Designing a minibinder for coatomer subunit zeta

The target is coatomer subunit zeta from a flowering plant.

Target sequence: MASNGLCPSIKNILLLDSEGKRVAVKYYSDDWPTNSSKLAFEKFVFTKTVKTNARTEAEITLLENNIVVYKFVQDLHFFVTGGDDENELILSSVLQGFFDAVTLLLRSNVDKSEALENLDLILLCLDEIVDGGIILETNGPLIAEKVTSHNMDADAPLSEQTLTQAWATARDTFTRTLLT

Starting binder: SAAKKLKEFKDKKKDLKEFVKENKKRFKNPEALRALDELLDVMDIFERYLDFKLEELDDDDDDDPEEIIEKVFAQFLKYQKRQLPKLQRAAKR

Predicted structure:
Amino acid sequence: MASNGLCPSIKNILLLDSEGKRVAVKYYSDDWPTNSSKLAFEKFVFTKTVKTNARTEAEITLLENNIVVYKFVQDLHFFVTGGDDENELILSSVLQGFFDAVTLLLRSNVDKSEALENLDLILLCLDEIVDGGIILETNGPLIAEKVTSHNMDADAPLSEQTLTQAWATARDTFTRTLLT
Amino acid sequence: SAAKKLKEFKDKKKDLKEFVKENKKRFKNPEALRALDELLDVMDIFERYLDFKLEELDDDDDDDPEEIIEKVFAQFLKYQKRQLPKLQRAAKR
Repeated sequence: MASNGLCPSIKNILLLDSEGKRVAVKYYSDDWPTNSSKLAFEKFVFTKTVKTNARTEAEITLLENNIVVYKFVQDLHFFVTGGDDENELILSSVLQGFFDAVTLLLRSNVDKSEALENLDLILLCLDEIVDGGIILETNGPLIAEKVTSHNMDADAPLSEQTLTQAWATARDTFTRTLLT
Repeated sequence: SAAKKLKEFKDKKKDLKEFVKENKKRFKNPEALRALDELLDVMDIFERYLDFKLEELDDDDDDDPEEIIEKVFAQFLKYQKRQLPKLQRAAKR
């Protein structure tokens, strides 16, 4: 029943739209080894939760071997998934931190259109909250502050060569890993 | 042009996906595989964002699709710039 020390505390964090389509997702567990399995899980969790009233308070449900905590606002559905042996209050804290941080970053209009306009900030929020499934921070205002501070530092102009360079670095790095 | 950048983005995503498939058994570092899988997920998310914005324009809107493509790519590159050191560390382990 107990997870070993090598398992992530957080398996995934999902932001889906009102049709269950991904807006922003991060997976930290090997439970979903293919893109197909990730999409199937997103559809499953959306289908099982969409008719619940998760707008006033976050809801908690057990779906197979996963605890899923979730909350809805406007056309966005927020999800945090952990194993069935995780502490539900810890998962709820992660969800609340993410929701609060997004609310602060998007200001008055937490919907799909505004989320997409700020997708880089939302992904940065996820990175401040969880790294490799390990919880780093759950304080929403602090998360938002860190994201805003980091984004200001990264405002240097980007060239068209930045995408090519990032890709070449990724391929070169993994090629070196294979040769070593 | 923006159309060229879109083609390059889609081609690079396909290349990365094929690279992972061809070399999956040769990767012995699971952290490196997870970092690469995360990069693929991020590329998919930004592609979907772009498709959503371009589909809005298919209502015979006068908005410039090149400006939308440039905006989405700027967001993607800004995010990836922050993630590059993380990817490099994962690959070296």

All structures and binding effects here are computed predictions, and however plausible they look, none has been measured.

Should the binder's Gln83 be changed to Lys and Ala91 to Ser, recognition of the target is predicted to stay about the same. Lys83 trades a hydrogen bond to the target's Asp127 for a salt bridge, but sits near its like-charged Lys26, so the effects may cancel. Ser91 gives up alanine's contacts with target Thr173, Phe174 and Thr177. The starting design remains the reference, the best design so far.

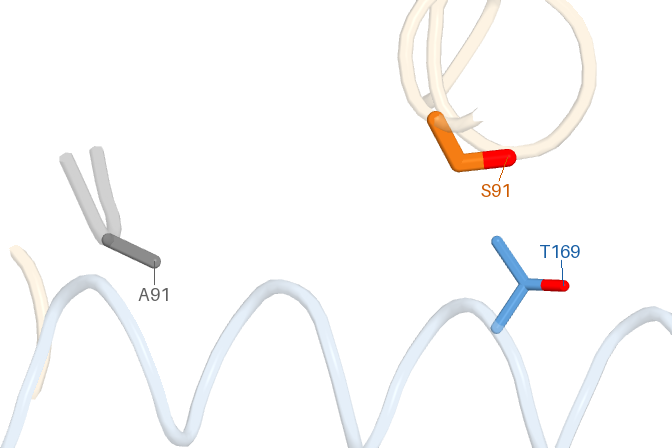
Ala91 to Ser near target Thr169, with the old binder laid onto the new pose, the old side chain gray, the new one orange and target residues blue. Throughout, dashed lines are the polar contacts of just the one model drawn; the text counts only contacts that most of the models share.

Phe19 to Ile with Arg34 to Thr strongly disfavors binding in the model. Phe19, on the binder's first helix, rests against the target's Phe174 and Leu178, while the shorter, branched Ile only grazes Leu178. Thr34 loses what was just a faint contact with target Tyr28 and Asp30, so position 19 is the likelier cause. Neither mutation is kept.

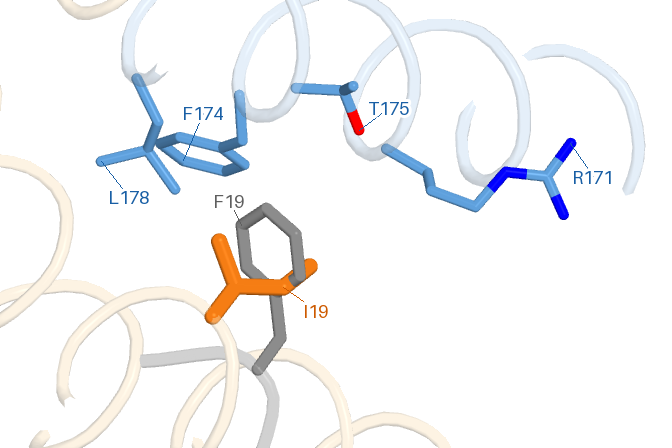
Phe19 to Ile, with target Arg171, Phe174, Thr175 and Leu178.

What is modeled next is Asp41 to Trp with Arg48 to Gln, both on the second helix, and it appears to impair binding severely. Trp41 spreads over the target's Arg22, Val25, Tyr27 and Asn35, but sacrifices aspartate's salt bridge to target Lys38. Gln48 hardly reaches Arg22, and the binder's Asp44 loses its bridge to that residue. Added surface apparently cannot replace charge pairing on this basic patch.

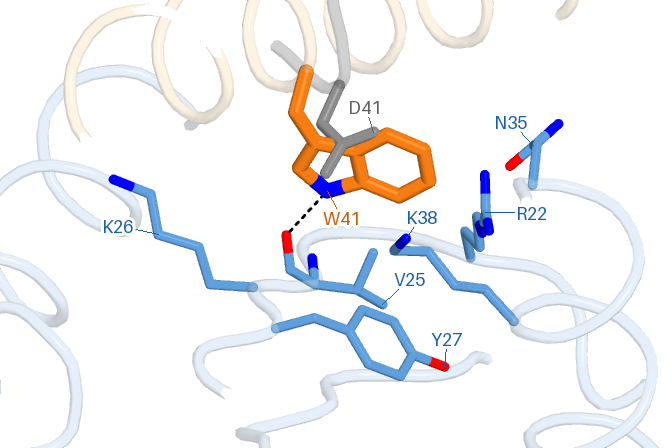
Asp41 to Trp, with target Arg22, Val25, Lys26, Tyr27, Asn35 and Lys38.

The mutant with Val42 to Asn and Gln83 to Ile is expected to lose affinity. Ile83 cannot make glutamine's hydrogen bond to the target's Asp127, and Asn42 loses valine's light touch on target Leu123. A greasy group beside a carboxylate and a polar one replacing a hydrophobic contact could each contribute.

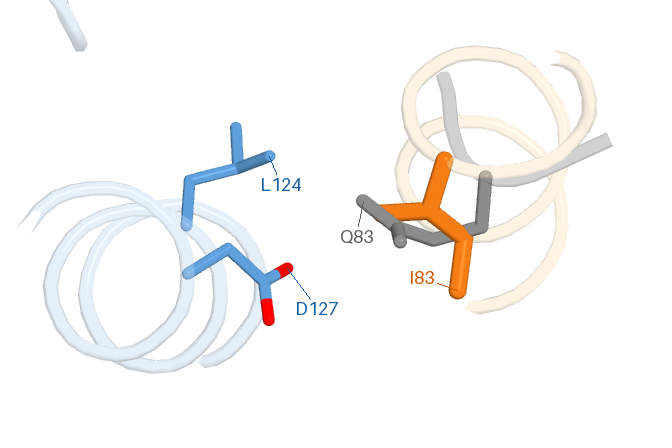
Gln83 to Ile, with target Leu124 and Asp127.

Under Lys12 to Gln and Arg48 to Phe, predicted affinity moves downward. Gln12 still lies against the target's Trp167 and adds a hydrogen bond to it. Phe48 removes a positive charge from beside target Arg22, but only brushes that residue and Lys21. The bridge from binder Asp44 to Arg22 disappears again, which may outweigh any relief from repulsion.

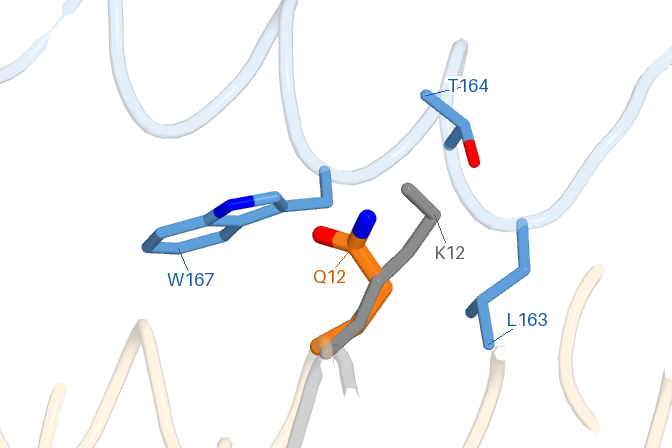
Lys12 to Gln, with target Leu163, Thr164 and Trp167.

Should Phe19 become Asn and Leu87 become Ala, recognition is predicted to deteriorate sharply. Asn19 leaves the target's Phe174 and Leu178 and only skims Arg171 and Thr175. Ala87, on the third helix, keeps target Phe174 but no longer reaches Ala170. Both mutations strip hydrophobic cover from the same target helix, a plausible reason for so large a drop.

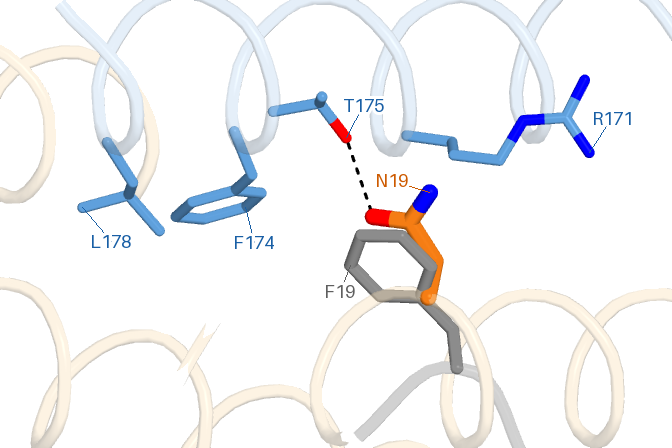
Phe19 to Asn, with target Arg171, Phe174, Thr175 and Leu178.

Phe19 to Leu with Val42 to Trp heavily disfavors binding in the prediction. Leu19 holds the target's Phe174 but misses Leu178. Trp42 finds no stable partner, while nearby binder residues Glu38, Asp41 and Ile45 lose packing against the target, perhaps because the indole crowds them. Every smaller residue tried at 19 has fared badly, though always alongside another mutation.

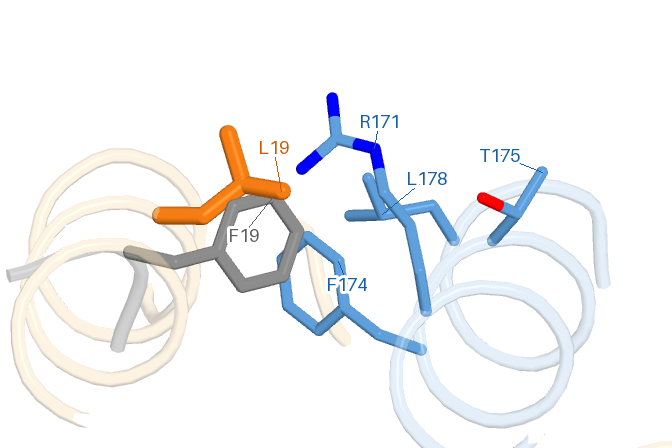
Phe19 to Leu, with target Arg171, Phe174, Thr175 and Leu178.

Here the model is of Lys12 to Phe with Phe19 to Trp, and it appears to enhance binding. Phe12 puts an aromatic ring where lysine lay against the target's Trp167. Trp19 keeps target Phe174 and Leu178, extends to Arg171 and hydrogen bonds to Thr175. The binder's Lys5 and Glu8 also settle against target Leu163. Large aromatics seem to suit this hydrophobic helix, though the credit cannot be divided. Both mutations go into the new reference.

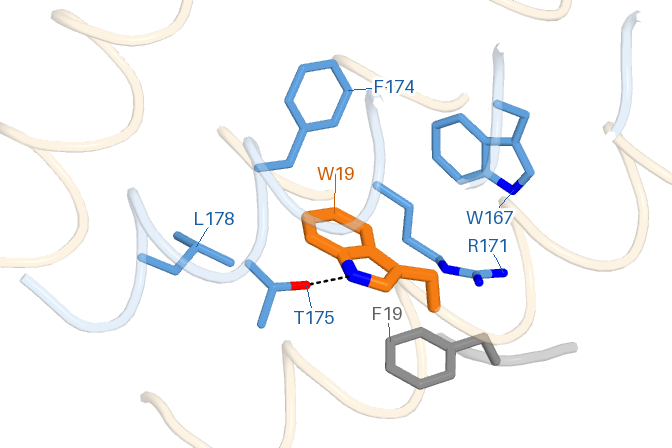
Phe19 to Trp, with target Trp167, Arg171, Phe174, Thr175 and Leu178.

The mutant adding Lys5 to Arg and Arg48 to Tyr is expected to bind more weakly than this reference. Arg5 keeps the target's Leu163 and adds a hydrogen bond to the backbone of Gln161. Tyr48 leans on target Arg22 without gaining another partner, and binder Asp44 loses its salt bridge there, possibly the deciding cost. Both mutations are dropped.

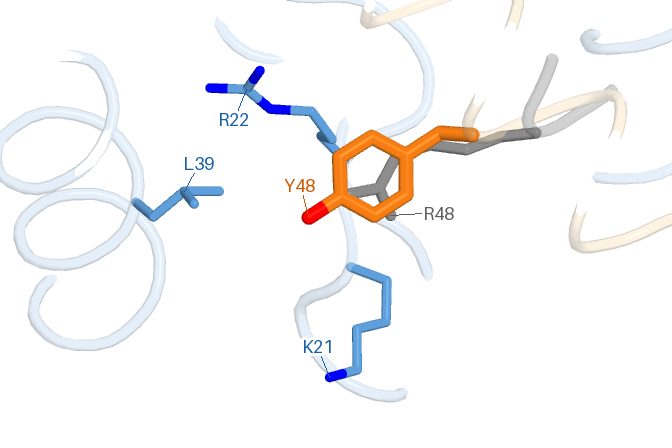
Arg48 to Tyr, with target Lys21, Arg22 and Leu39.

Under Glu8 to Arg and Phe52 to Tyr, computed affinity falls. Glu8 lies against the target's Leu163 and hydrogen bonds to its backbone, whereas Arg8 only brushes Thr164, and binder Lys5 and Phe9 let go of Leu163 too. Tyr52 retains target Lys112 and Leu116 but loses Ser113. The loosened start of the first helix looks like the larger problem.

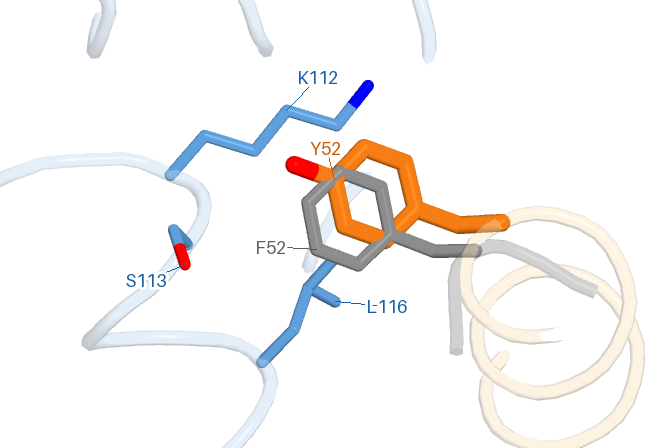
Phe52 to Tyr, with target Lys112, Ser113 and Leu116.

Should Arg34 become Lys and Glu38 become Gln, recognition is predicted to worsen. In the current reference, Arg34 bridges to the target's Asp30, hydrogen bonds to the Tyr28 backbone and lies along Tyr28 and Ser29. Lys34 keeps only the bridge. Gln38 escapes repulsion from target Asp127, but trades a salt bridge with Lys26 for a hydrogen bond to the Tyr27 backbone. The binder also shifts, so these conservative swaps may disturb a wider network.

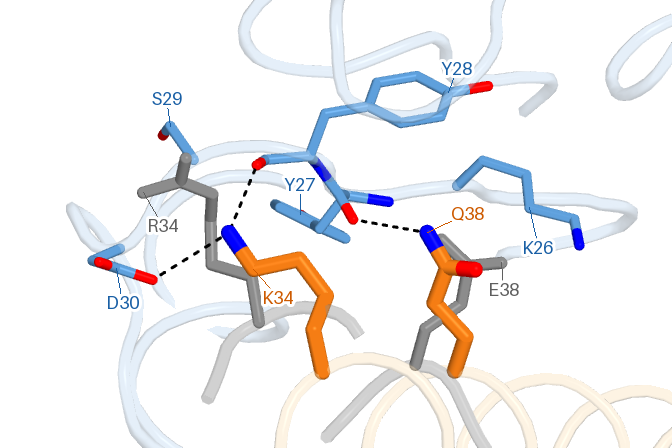
Arg34 to Lys and Glu38 to Gln, with target Lys26, Tyr27, Tyr28, Ser29 and Asp30.

Glu8 to Leu with Phe46 to Ile strongly disfavors modeled binding. Leu8 leaves the target's Leu163 for Glu160 and Trp167. Ile46 keeps target Leu119 but loses Leu123, where the phenyl ring spanned both. The binder moves, and its Asp15 and Leu16 lose contacts with Trp167. Staying hydrophobic at 46 may not be enough without the reach, although Leu8 could share the blame.

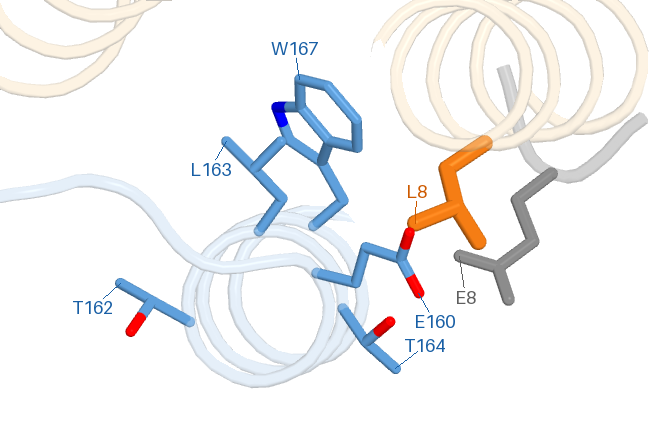
Glu8 to Leu, with target Glu160, Thr162, Leu163, Thr164 and Trp167.

Modeled in this case are Glu70 to Leu and Gln88 to Leu, and they appear to impair binding. Leu70 firms up a marginal contact with the target's Leu163. Leu88 stays against target Thr177 but cannot make glutamine's hydrogen bond to Thr180. The binder's Leu39 and Leu77 also lose target Phe174 and Ala170, respectively, so the added hydrophobicity seems to cost more than it brings.

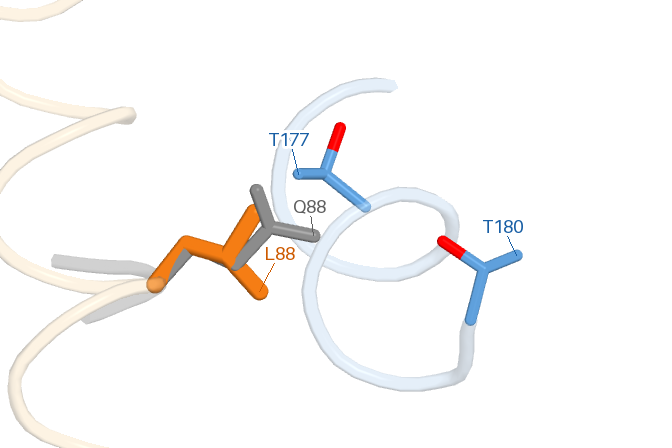
Gln88 to Leu, with target Thr177 and Thr180.

The mutant with Trp19 back to Phe and Arg48 to Tyr is predicted to lose affinity. Phe19 touches the target's Trp167, Arg171 and Phe174, but gives up Leu178 and the Thr175 hydrogen bond. Tyr48 this time hydrogen bonds to target Asp17 and Lys112, in a shifted pose. Those bonds apparently do not make up for the losses along the first helix, which supports keeping tryptophan.

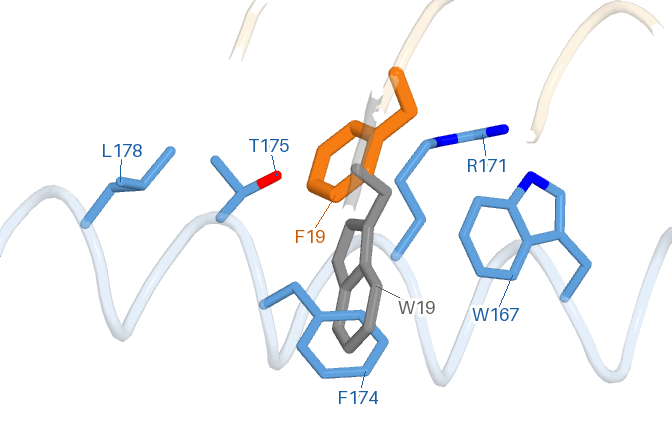
Trp19 to Phe, with target Trp167, Arg171, Phe174, Thr175 and Leu178.

Under Ile45 to Ser and Arg48 to Tyr, predicted affinity rises. Ser45 gives up isoleucine's contacts with the target's Ala24 and Val25, keeps Leu119 and hydrogen bonds to the Val23 backbone. Tyr48 nestles among target Lys21, Arg22, Val23, Lys112 and Leu116, with hydrogen bonds to Asp17 and Lys112. Binder Asp44 keeps its bridge to Arg22, and Asp41 adds one. Tyr48 appeared in losing mutants while Ile45 was present, so a smaller residue one turn away may let the ring seat properly, though Ser45 is never tested alone. Both mutations join the reference.

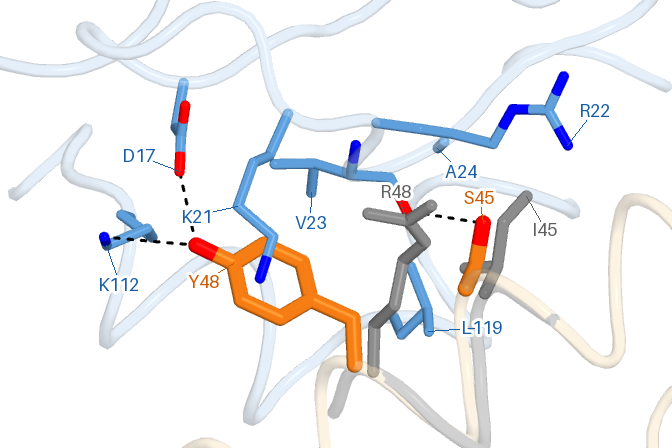
Ile45 to Ser and Arg48 to Tyr, with target Asp17, Lys21, Arg22, Val23, Ala24, Lys112 and Leu119.

Should Lys53 become Gln and Leu77 become Thr, recognition is expected to deteriorate. Gln53 reduces a salt bridge with the target's Glu117 to a hydrogen bond. Leu77 fits against target Ala166, Trp167 and Ala170, while the smaller, more polar Thr touches Leu158 instead. The pose changes, and binder Lys5 and Glu8 come away from target Leu163. Either mutation could be responsible, and neither is kept.

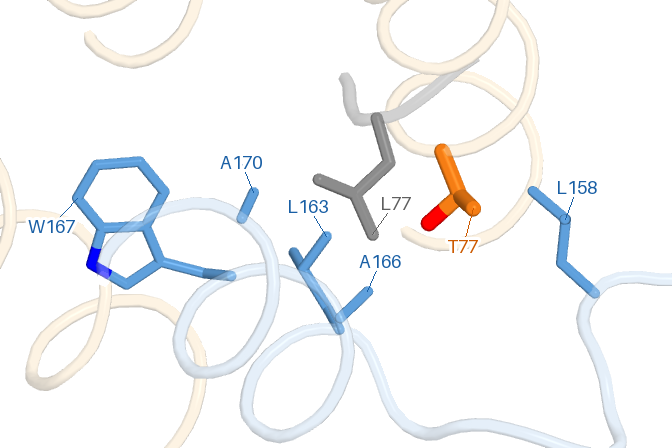
Leu77 to Thr, with target Leu158, Leu163, Ala166, Trp167 and Ala170.

Glu8 to Arg with Leu77 to Thr disfavors binding in the model. Arg8 forms a salt bridge with the target's Glu160 but abandons Leu163. Thr77 hydrogen bonds to the backbone of target Leu158 and touches Leu163, again leaving leucine's site, while binder Asp15 loses Trp167. The new polar contacts seem a poor exchange for the grip around that tryptophan, so the reference stands.

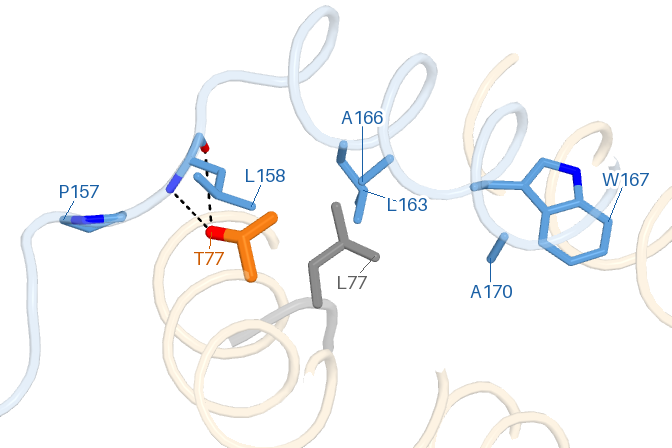
Leu77 to Thr, with target Pro157, Leu158, Leu163, Ala166, Trp167 and Ala170.

The best design overall carries Lys12 to Phe, Phe19 to Trp, Ile45 to Ser and Arg48 to Tyr. It is predicted to bind far better than the starting design, with a confidently modeled interface.

Final binder: SAAKKLKEFKDFKKDLKEWVKENKKRFKNPEALRALDELLDVMDSFEYYLDFKLEELDDDDDDDPEEIIEKVFAQFLKYQKRQLPKLQRAAKR

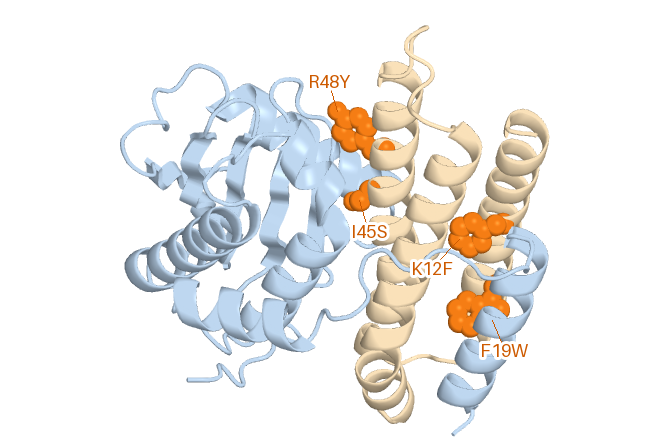
The final complex, with the target pale blue, the binder pale orange and side chains that differ from the start as orange spheres.

The predictions favor a binder that covers the target's hydrophobic helix from Leu163 to Leu178 with large side chains: Trp at binder position 19, Phe at 12, and Leu at 77 and 87, with Glu8 holding Leu163. On the second helix they favor Phe46 across target Leu119 and Leu123, Phe52 against Leu116, and a small polar Ser45 paired with Tyr48, whose hydroxyl reaches target Asp17 and Lys112.

Around these, the predictions favor matched polar partners. Binder Asp41 and Asp44 face target Lys38 and Arg22, Glu38 faces Lys26, Arg34 faces Asp30, and Lys53 faces Glu117, while binder Gln83 and Gln88 hydrogen bond to target Asp127 and Thr180. They argue against smaller residues at 19 or 77, Trp at 41 or 42, an aromatic at 48 while Ile45 remains, and greasy replacements for hydrogen-bonding side chains. Since every mutant carries a pair of mutations, each single-position preference remains an inference.